# Designing a minibinder against RimP

This site on ribosome maturation factor RimP, from a Flavobacteriaceae bacterium, posed a mixed chemical problem. A binder had to satisfy exposed backbone, cover nonpolar side chains on a helix, and accommodate the lysines and arginines nearby.

Target sequence: MLRNIIEIELANCLKNREDLFLIDLDIALDNSIKIIIDGDRGVSVDDCMYVSRSIKHSIDRDEYDFSLEVSSSGALTPLSSIRQYMKNIGRILFVRTTNDINYEAKLIDADSNQISLFWKQREKKPIGKGKITVEKKIDLLYKDIIEAKVKIKH

Starting binder: MKKKPSPYPAGKLRLKYKNVTIDVKITKYEIDVDDDDDDDYEYGYEITLTITGSDDDDDDLFDLAKKIFN

The two are predicted to dock like this:
């Protein structure tokens, strides 16, 4: 079965590149194969080519008519792995929670259970006129996160 | 000097030989860094490599693509 062949070869080629990891494997009914990878230090064109050649060579073209797409996970794609959160510590995220609360905040920590977000907010002074900047922090469990994306400039 | 919108296409290559096509697309984007102002920002890249078709000679096409991106 095509999926087993690809899963085995992905495991083999990523075994020697522990800094790379699989984000998603999709195989459509027409044998369109789509692989998304990410890396602790990013993903290069050479990395995508390495994975692509390994997969293509493992599949018997006389038996399967297929197409192959290998892509890196970009900042436009929501984070889905703890390793992705960890590599983005220090960056600003947009986070939507299960309670439909939206945060725009700096990711300051990520562990196996949760992330920590930090932001500054202007609030009215308790005494006097004007506003002050107040520091805010929240810890969020991964199960309470619907979607998280890295903020990019437009 | 005009600022490019972000994200934007940063590279595109299509190589065709016999029954094989290798297509590479690179999108560049600016990552917003929490800095009071200006502007240290980091760049990120999204890469998509698409292979269609099959030919006994496709390793030569991969080797050519690798030379272009080095």
């Amino acid at each position: 079965m095509l999926r087993n062949i690809i899963e085995i070869e992905l495991a083999n080629c990523l075994k020697n590149r522990e800094d790379l990891f699989l984000i998603d494997l999709d195989i459509a009914l027409d044998n369109s194969i789509k692989i998304i990878i990410d890396g602790d230090r990013g993903v290069s064109v050479d990395d995508c080519m390495y994975v692509s050649r390994s997969i293509k060579h493992s599949i018997d073209r006389d038996e399967y008519d297929f197409s192959l797409e290998v892509s890196s996970s970009g900042a436009l794609t929501p984070l889905s792995s703890i390793r992705q959160y960890m590599k983005n510590i220090g960056r600003i995220l947009f986070v939507r929670t299960t309670n439909d609360i939206n945060y725009e905040a700096k990711l300051i920590d990520a562990d196996s259970n949760q992330i920590s977000l930090f932001w500054k907010q202007r609030e009215k002074k308790p005494i006097g006129k004007g506003k002050i900047t107040v520091e805010k922090k929240i810890d969020l469990l991964y199960k309470d996160i619907i979607e998280a994306k890295v903020k990019i400039k437009h | 000097m005009k600022k490019k919108p972000s994200p934007y296409p940063a590279g595109k290559l299509r190589l065709k030989y016999k029954n094989v096509t290798i297509d590479v697309k690179i999108t560049k984007y600016e990552i917003d860094v929490d800095d009071d102002d200006d502007d240290d920002y980091e760049y990120g890249y999204e890469i998509t490599l698409t292979i269609t078709g099959s030919d006994d000679d496709d390793d030569d096409l991969f080797d050519l693509a690798k030379k272009i991106f080095n």

All structures and effects here were predicted, and none was measured. A script chose the changes to the binder, and each mutant was made from and compared with the best design so far, called the reference.

## 1. Positions 34 and 63

D to N at position 34 and D to E at position 63 left predicted affinity about the same. Loop residue 34 stayed peripheral, while the longer acid at helix position 63 kept the salt bridge to target R53.

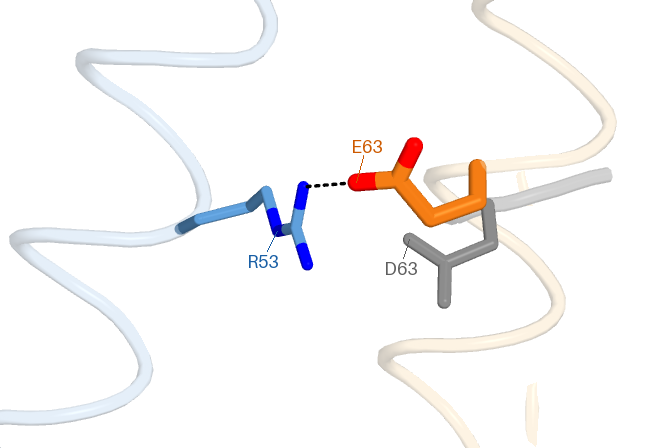
D to E at position 63 beside target R53, with the old side chain gray, the new one orange and the target blue. These views use one predicted model apiece and draw its polar contacts as dashes; the text goes by what most predictions agree on, which may be fewer bonds.

## 2. Positions 46 and 49

With E to S at position 46 and L to S at position 49, predicted affinity decreased. These strand 3 side chains had rested on target G74 and on target C48 and M49, respectively. Binder S49 gained hydrogen bonds to target S52 and V70, apparently too little to replace the lost packing.

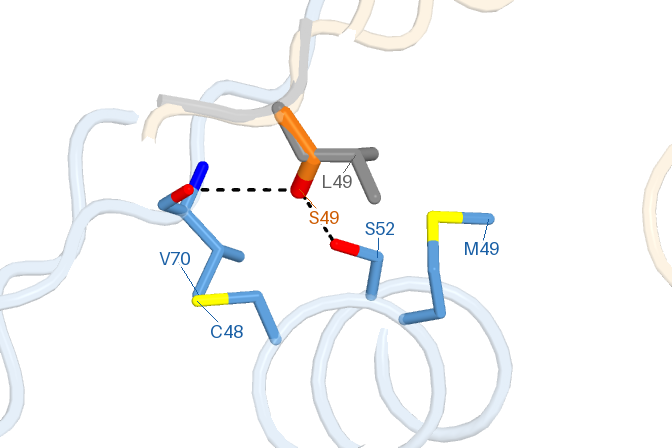
L to S at position 49, with target C48, M49, S52 and V70.

## 3. Positions 26 and 29

I to L at position 26 and Y to W at position 29 decreased predicted affinity. On strand 2, L26 only grazed target V45, while W29 kept its packing but lost tyrosine's hydrogen bond to the target A75 backbone. Either loss could have mattered.

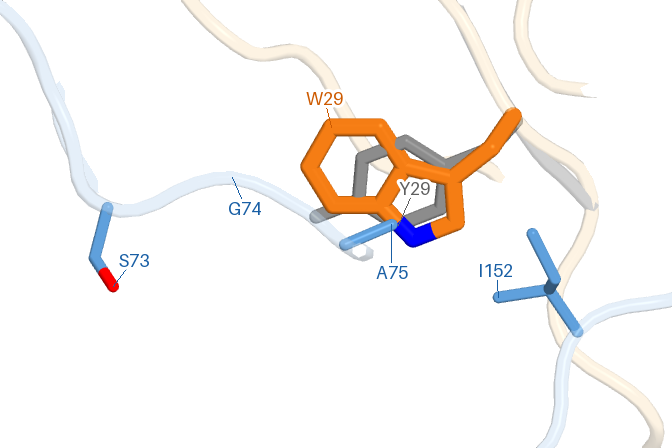
Y to W at position 29, with target G74, A75 and I152.

## 4. Positions 5 and 35

P to L at position 5 and D to P at position 35 increased predicted affinity, and this mutant became the reference. Loop position 5 made no lasting contact, but P35 settled against target I92, plausibly a better partner for a nonpolar ring than for an acid. Binder Y8 also engaged target V45 as other contacts shifted, so the cause remained uncertain.

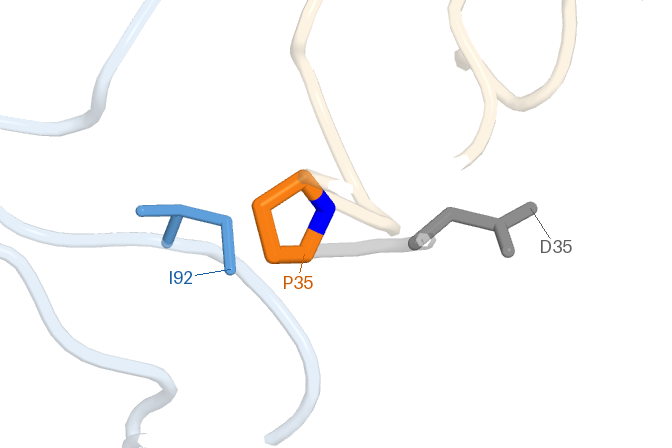
D to P at position 35 near target I92, with the old binder overlaid on the new pose.

## 5. Positions 31 and 51

After I to V at position 31 and I to L at position 51, predicted affinity held steady. Both conservative strand changes preserved their contacts: V31 with target R91 and V150, and L51 with target K56 and L68.

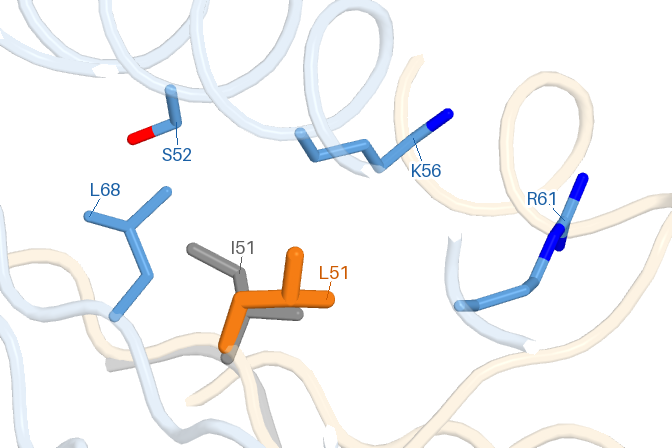
I to L at position 51, with target S52, K56, R61 and L68.

## 6. Positions 32 and 44

With D to V at position 32 and G to D at position 44, predicted affinity increased, and both were carried forward. Valine, well suited to strands, gave up a salt bridge to target K151 and backbone pairing with target I92 but added packing against target I152. Binder D44 formed a new salt bridge to target R91. Either gain may have contributed.

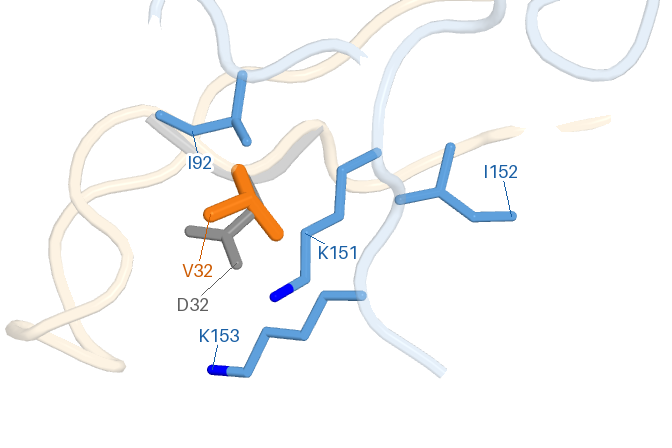
D to V at position 32, with target I92, K151, I152 and K153.

## 7. Positions 29 and 69

Y to W at position 29 and F to Y at position 69 made little difference to predicted affinity. Each aromatic replacement covered the same surface as before, W29 on target A75, L76 and I152, and Y69 on target V45.

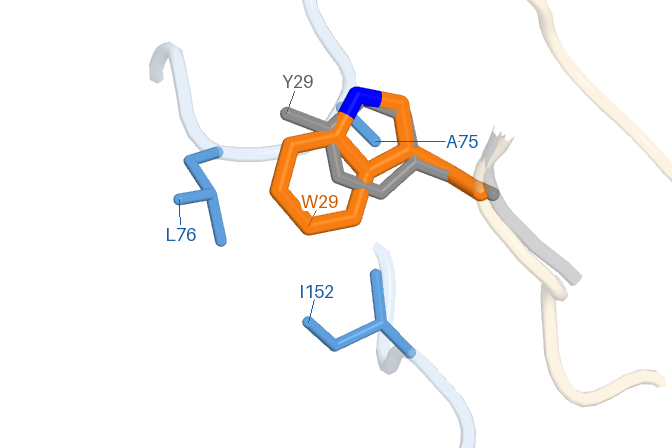
Y to W at position 29, with target A75, L76 and I152.

## 8. Positions 5 and 7

L to P at position 5 and P to A at position 7 left predicted affinity essentially unchanged. Neither loop position held the target before or after. The tolerated return of proline suggested that L5 was dispensable.

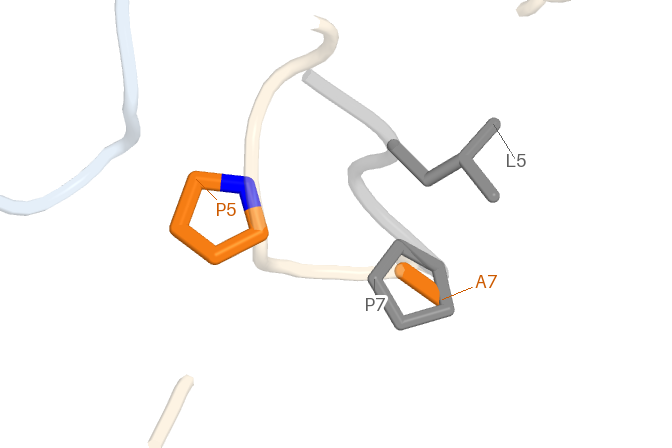
L to P at position 5 and P to A at position 7, with the old binder overlaid on the new pose.

## 9. Positions 49 and 62

When L to T at position 49 accompanied F to M at position 62, predicted affinity decreased. Both retained their partners on the target helix, and T49 added hydrogen bonds to target S52 and V70. As in mutant 2, a small polar residue may have filled leucine's space poorly, although losing the aromatic ring could also have hurt.

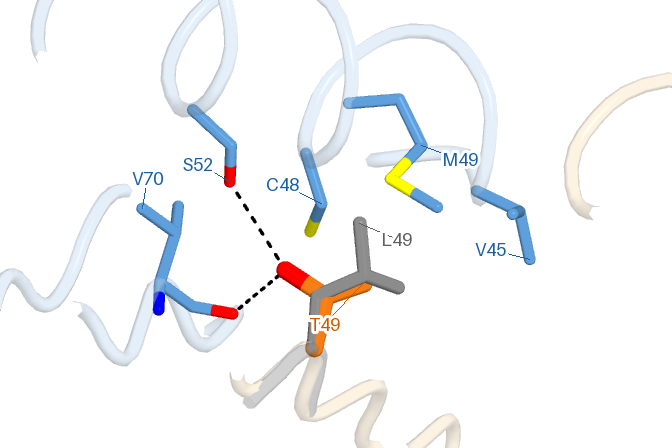
L to T at position 49, with target C48, M49, S52 and V70.

## 10. Positions 4 and 45

K to R at position 4 and Y to R at position 45 brought a decrease in predicted affinity. Position 4 had no stable contact either way. On strand 3, R45 lost the backbone hydrogen bond to target S72, and binder Y8 lost its bond to target V45, perhaps reflecting a disturbed fit.

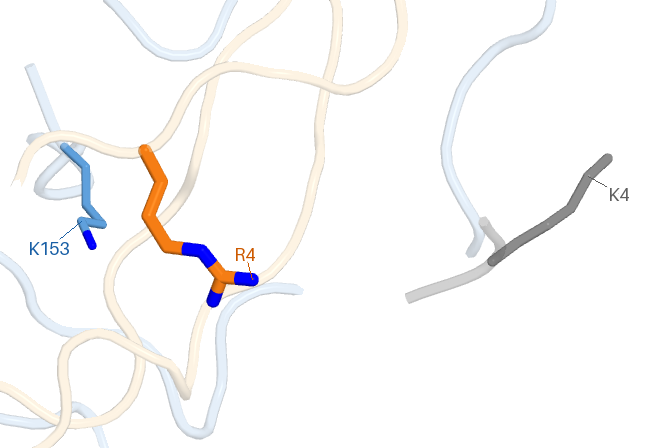
K to R at position 4, with target K153 and the old binder overlaid on the new pose.

## 11. Positions 32 and 44

With V to L at position 32 and D to N at position 44, predicted affinity stayed level. L32 kept valine's contacts and regained backbone pairing with target I92. N44 traded the salt bridge to target R91 for a hydrogen bond to target A75, suggesting that this charge was replaceable.

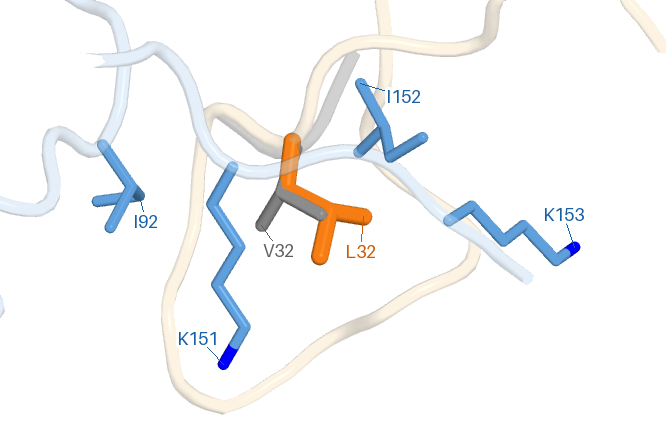
V to L at position 32, with target I92, K151, I152 and K153.

## 12. Positions 26 and 70

I to F at position 26 and N to Y at position 70 decreased predicted affinity. The rings pressed more closely on target V45 and D46, respectively, while binder T48 lost its hydrogen bond to target S71. These contacts did not clearly explain the decrease.

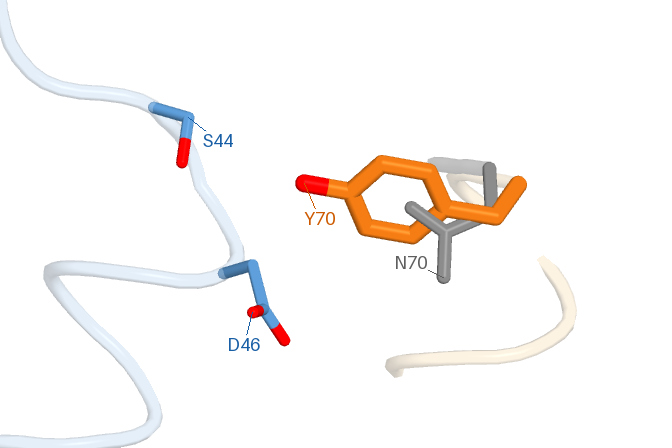
N to Y at position 70, with target S44 and D46.

## 13. Positions 1 and 29

After M to Y at position 1 and Y to W at position 29, predicted affinity decreased sharply. Position 1 remained unengaged, W29 lost touch with target L76, and binder T48, D59 and F62 shed contacts. Since mutant 7 tolerated W29, tryptophan alone did not readily explain so large a drop.

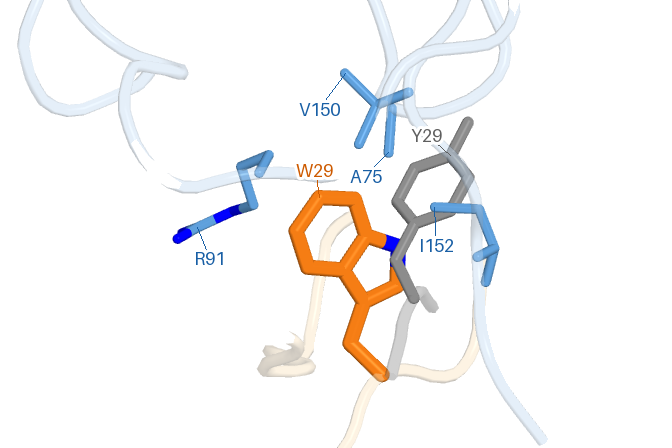
Y to W at position 29, with target A75, R91, V150 and I152 and the old binder overlaid on the new pose.

## 14. Positions 30 and 59

E to R at position 30 and D to A at position 59 produced no clear shift in predicted affinity. R30 kept its backbone pairing and added contacts with target K153 and H154. On the helix, A59 gave up bonds to target R53 and H57, so gains and losses may have cancelled.

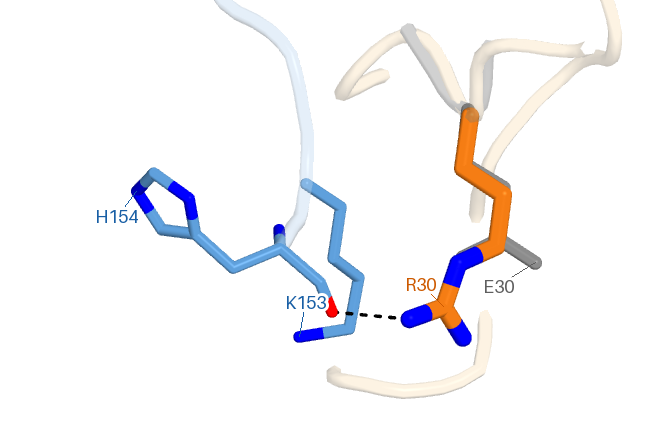
E to R at position 30, with target K153 and H154.

## 15. Positions 46 and 54

Following E to Q at position 46 and S to D at position 54, predicted affinity was much the same. Q46 still lay against target G74. Loop residue D54 replaced hydrogen bonds to target K56 and R61 with salt bridges, whose benefit may have been offset by the cost of shedding water.

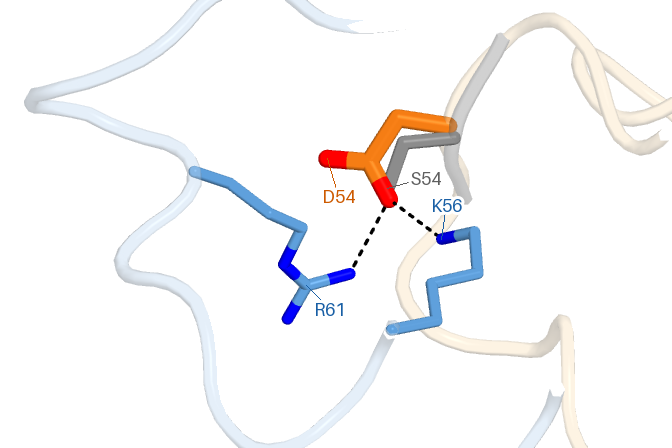
S to D at position 54, with target K56 and R61.

## 16. Positions 47 and 65

With I to V at position 47 and A to S at position 65, predicted affinity decreased. The shorter V47 kept its backbone bonds to target S72 but no longer packed against target S44. Binder S65 brought a polar group beside nonpolar target M49. Either could have worsened the fit.

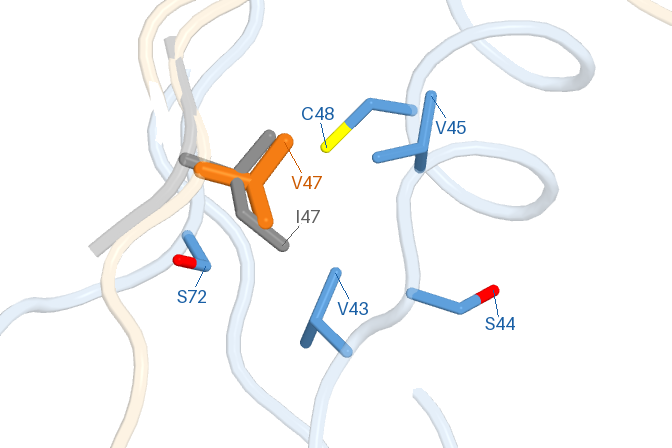
I to V at position 47, with target S44, V45, C48 and S72.

## 17. Positions 35 and 69

P to D at position 35 and F to Y at position 69 left predicted affinity about unchanged. D35 exchanged packing on target I92 for a salt bridge to target K151, while approaching the like-charged target E104. Y69 still covered target V45. Proline thus appeared nonessential in this background.

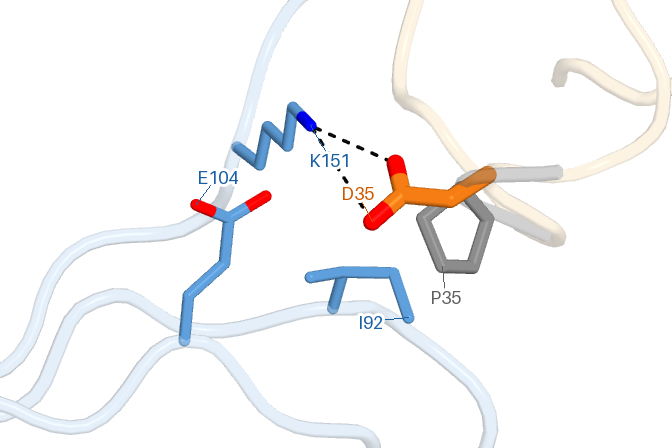
P to D at position 35, with target I92, E104 and K151.

## The resulting design

Mutant 6 was the best overall, with a large increase in predicted affinity over the start. It carried P to L at position 5, D to V at position 32, D to P at position 35 and G to D at position 44.

Final sequence: MKKKLSPYPAGKLRLKYKNVTIDVKITKYEIVVDPDDDDDYEYDYEITLTITGSDDDDDDLFDLAKKIFN

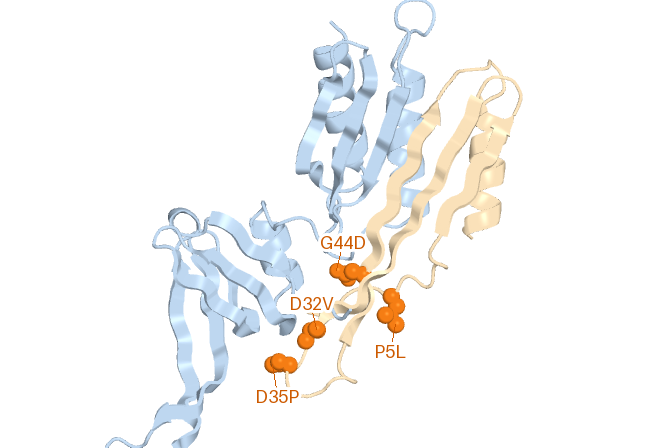
The final complex, with the target pale blue, the binder pale orange and side chains that differ from the start as orange spheres.

## What the predictions favored

The predictions favored backbone pairing along two stretches: binder positions 47, 49 and 51 with target S72, V70 and L68, and binder positions 30 and 32 with target K153 and K151. Substantial nonpolar side chains at binder I47, L49 and F62 covered the target helix around V45, C48 and M49, joined by F or Y at position 69. Aliphatic residues suited binder positions 31, 32 and 51, with some latitude in shape, and tyrosine was the safer choice at 29.

Around this core, binder acids at 42, 44, 58, 59 and 63 met target R91, K56 and R53, though individual salt bridges appeared exchangeable.

Because changes came in pairs, the cautions remained inferences. The predictions disfavored mutants with small polar residues at binder position 49, a shortened side chain at 47, arginine at 45, or L or F at 26. Extra hydrogen bonds did not appear to make up for a thinner nonpolar core.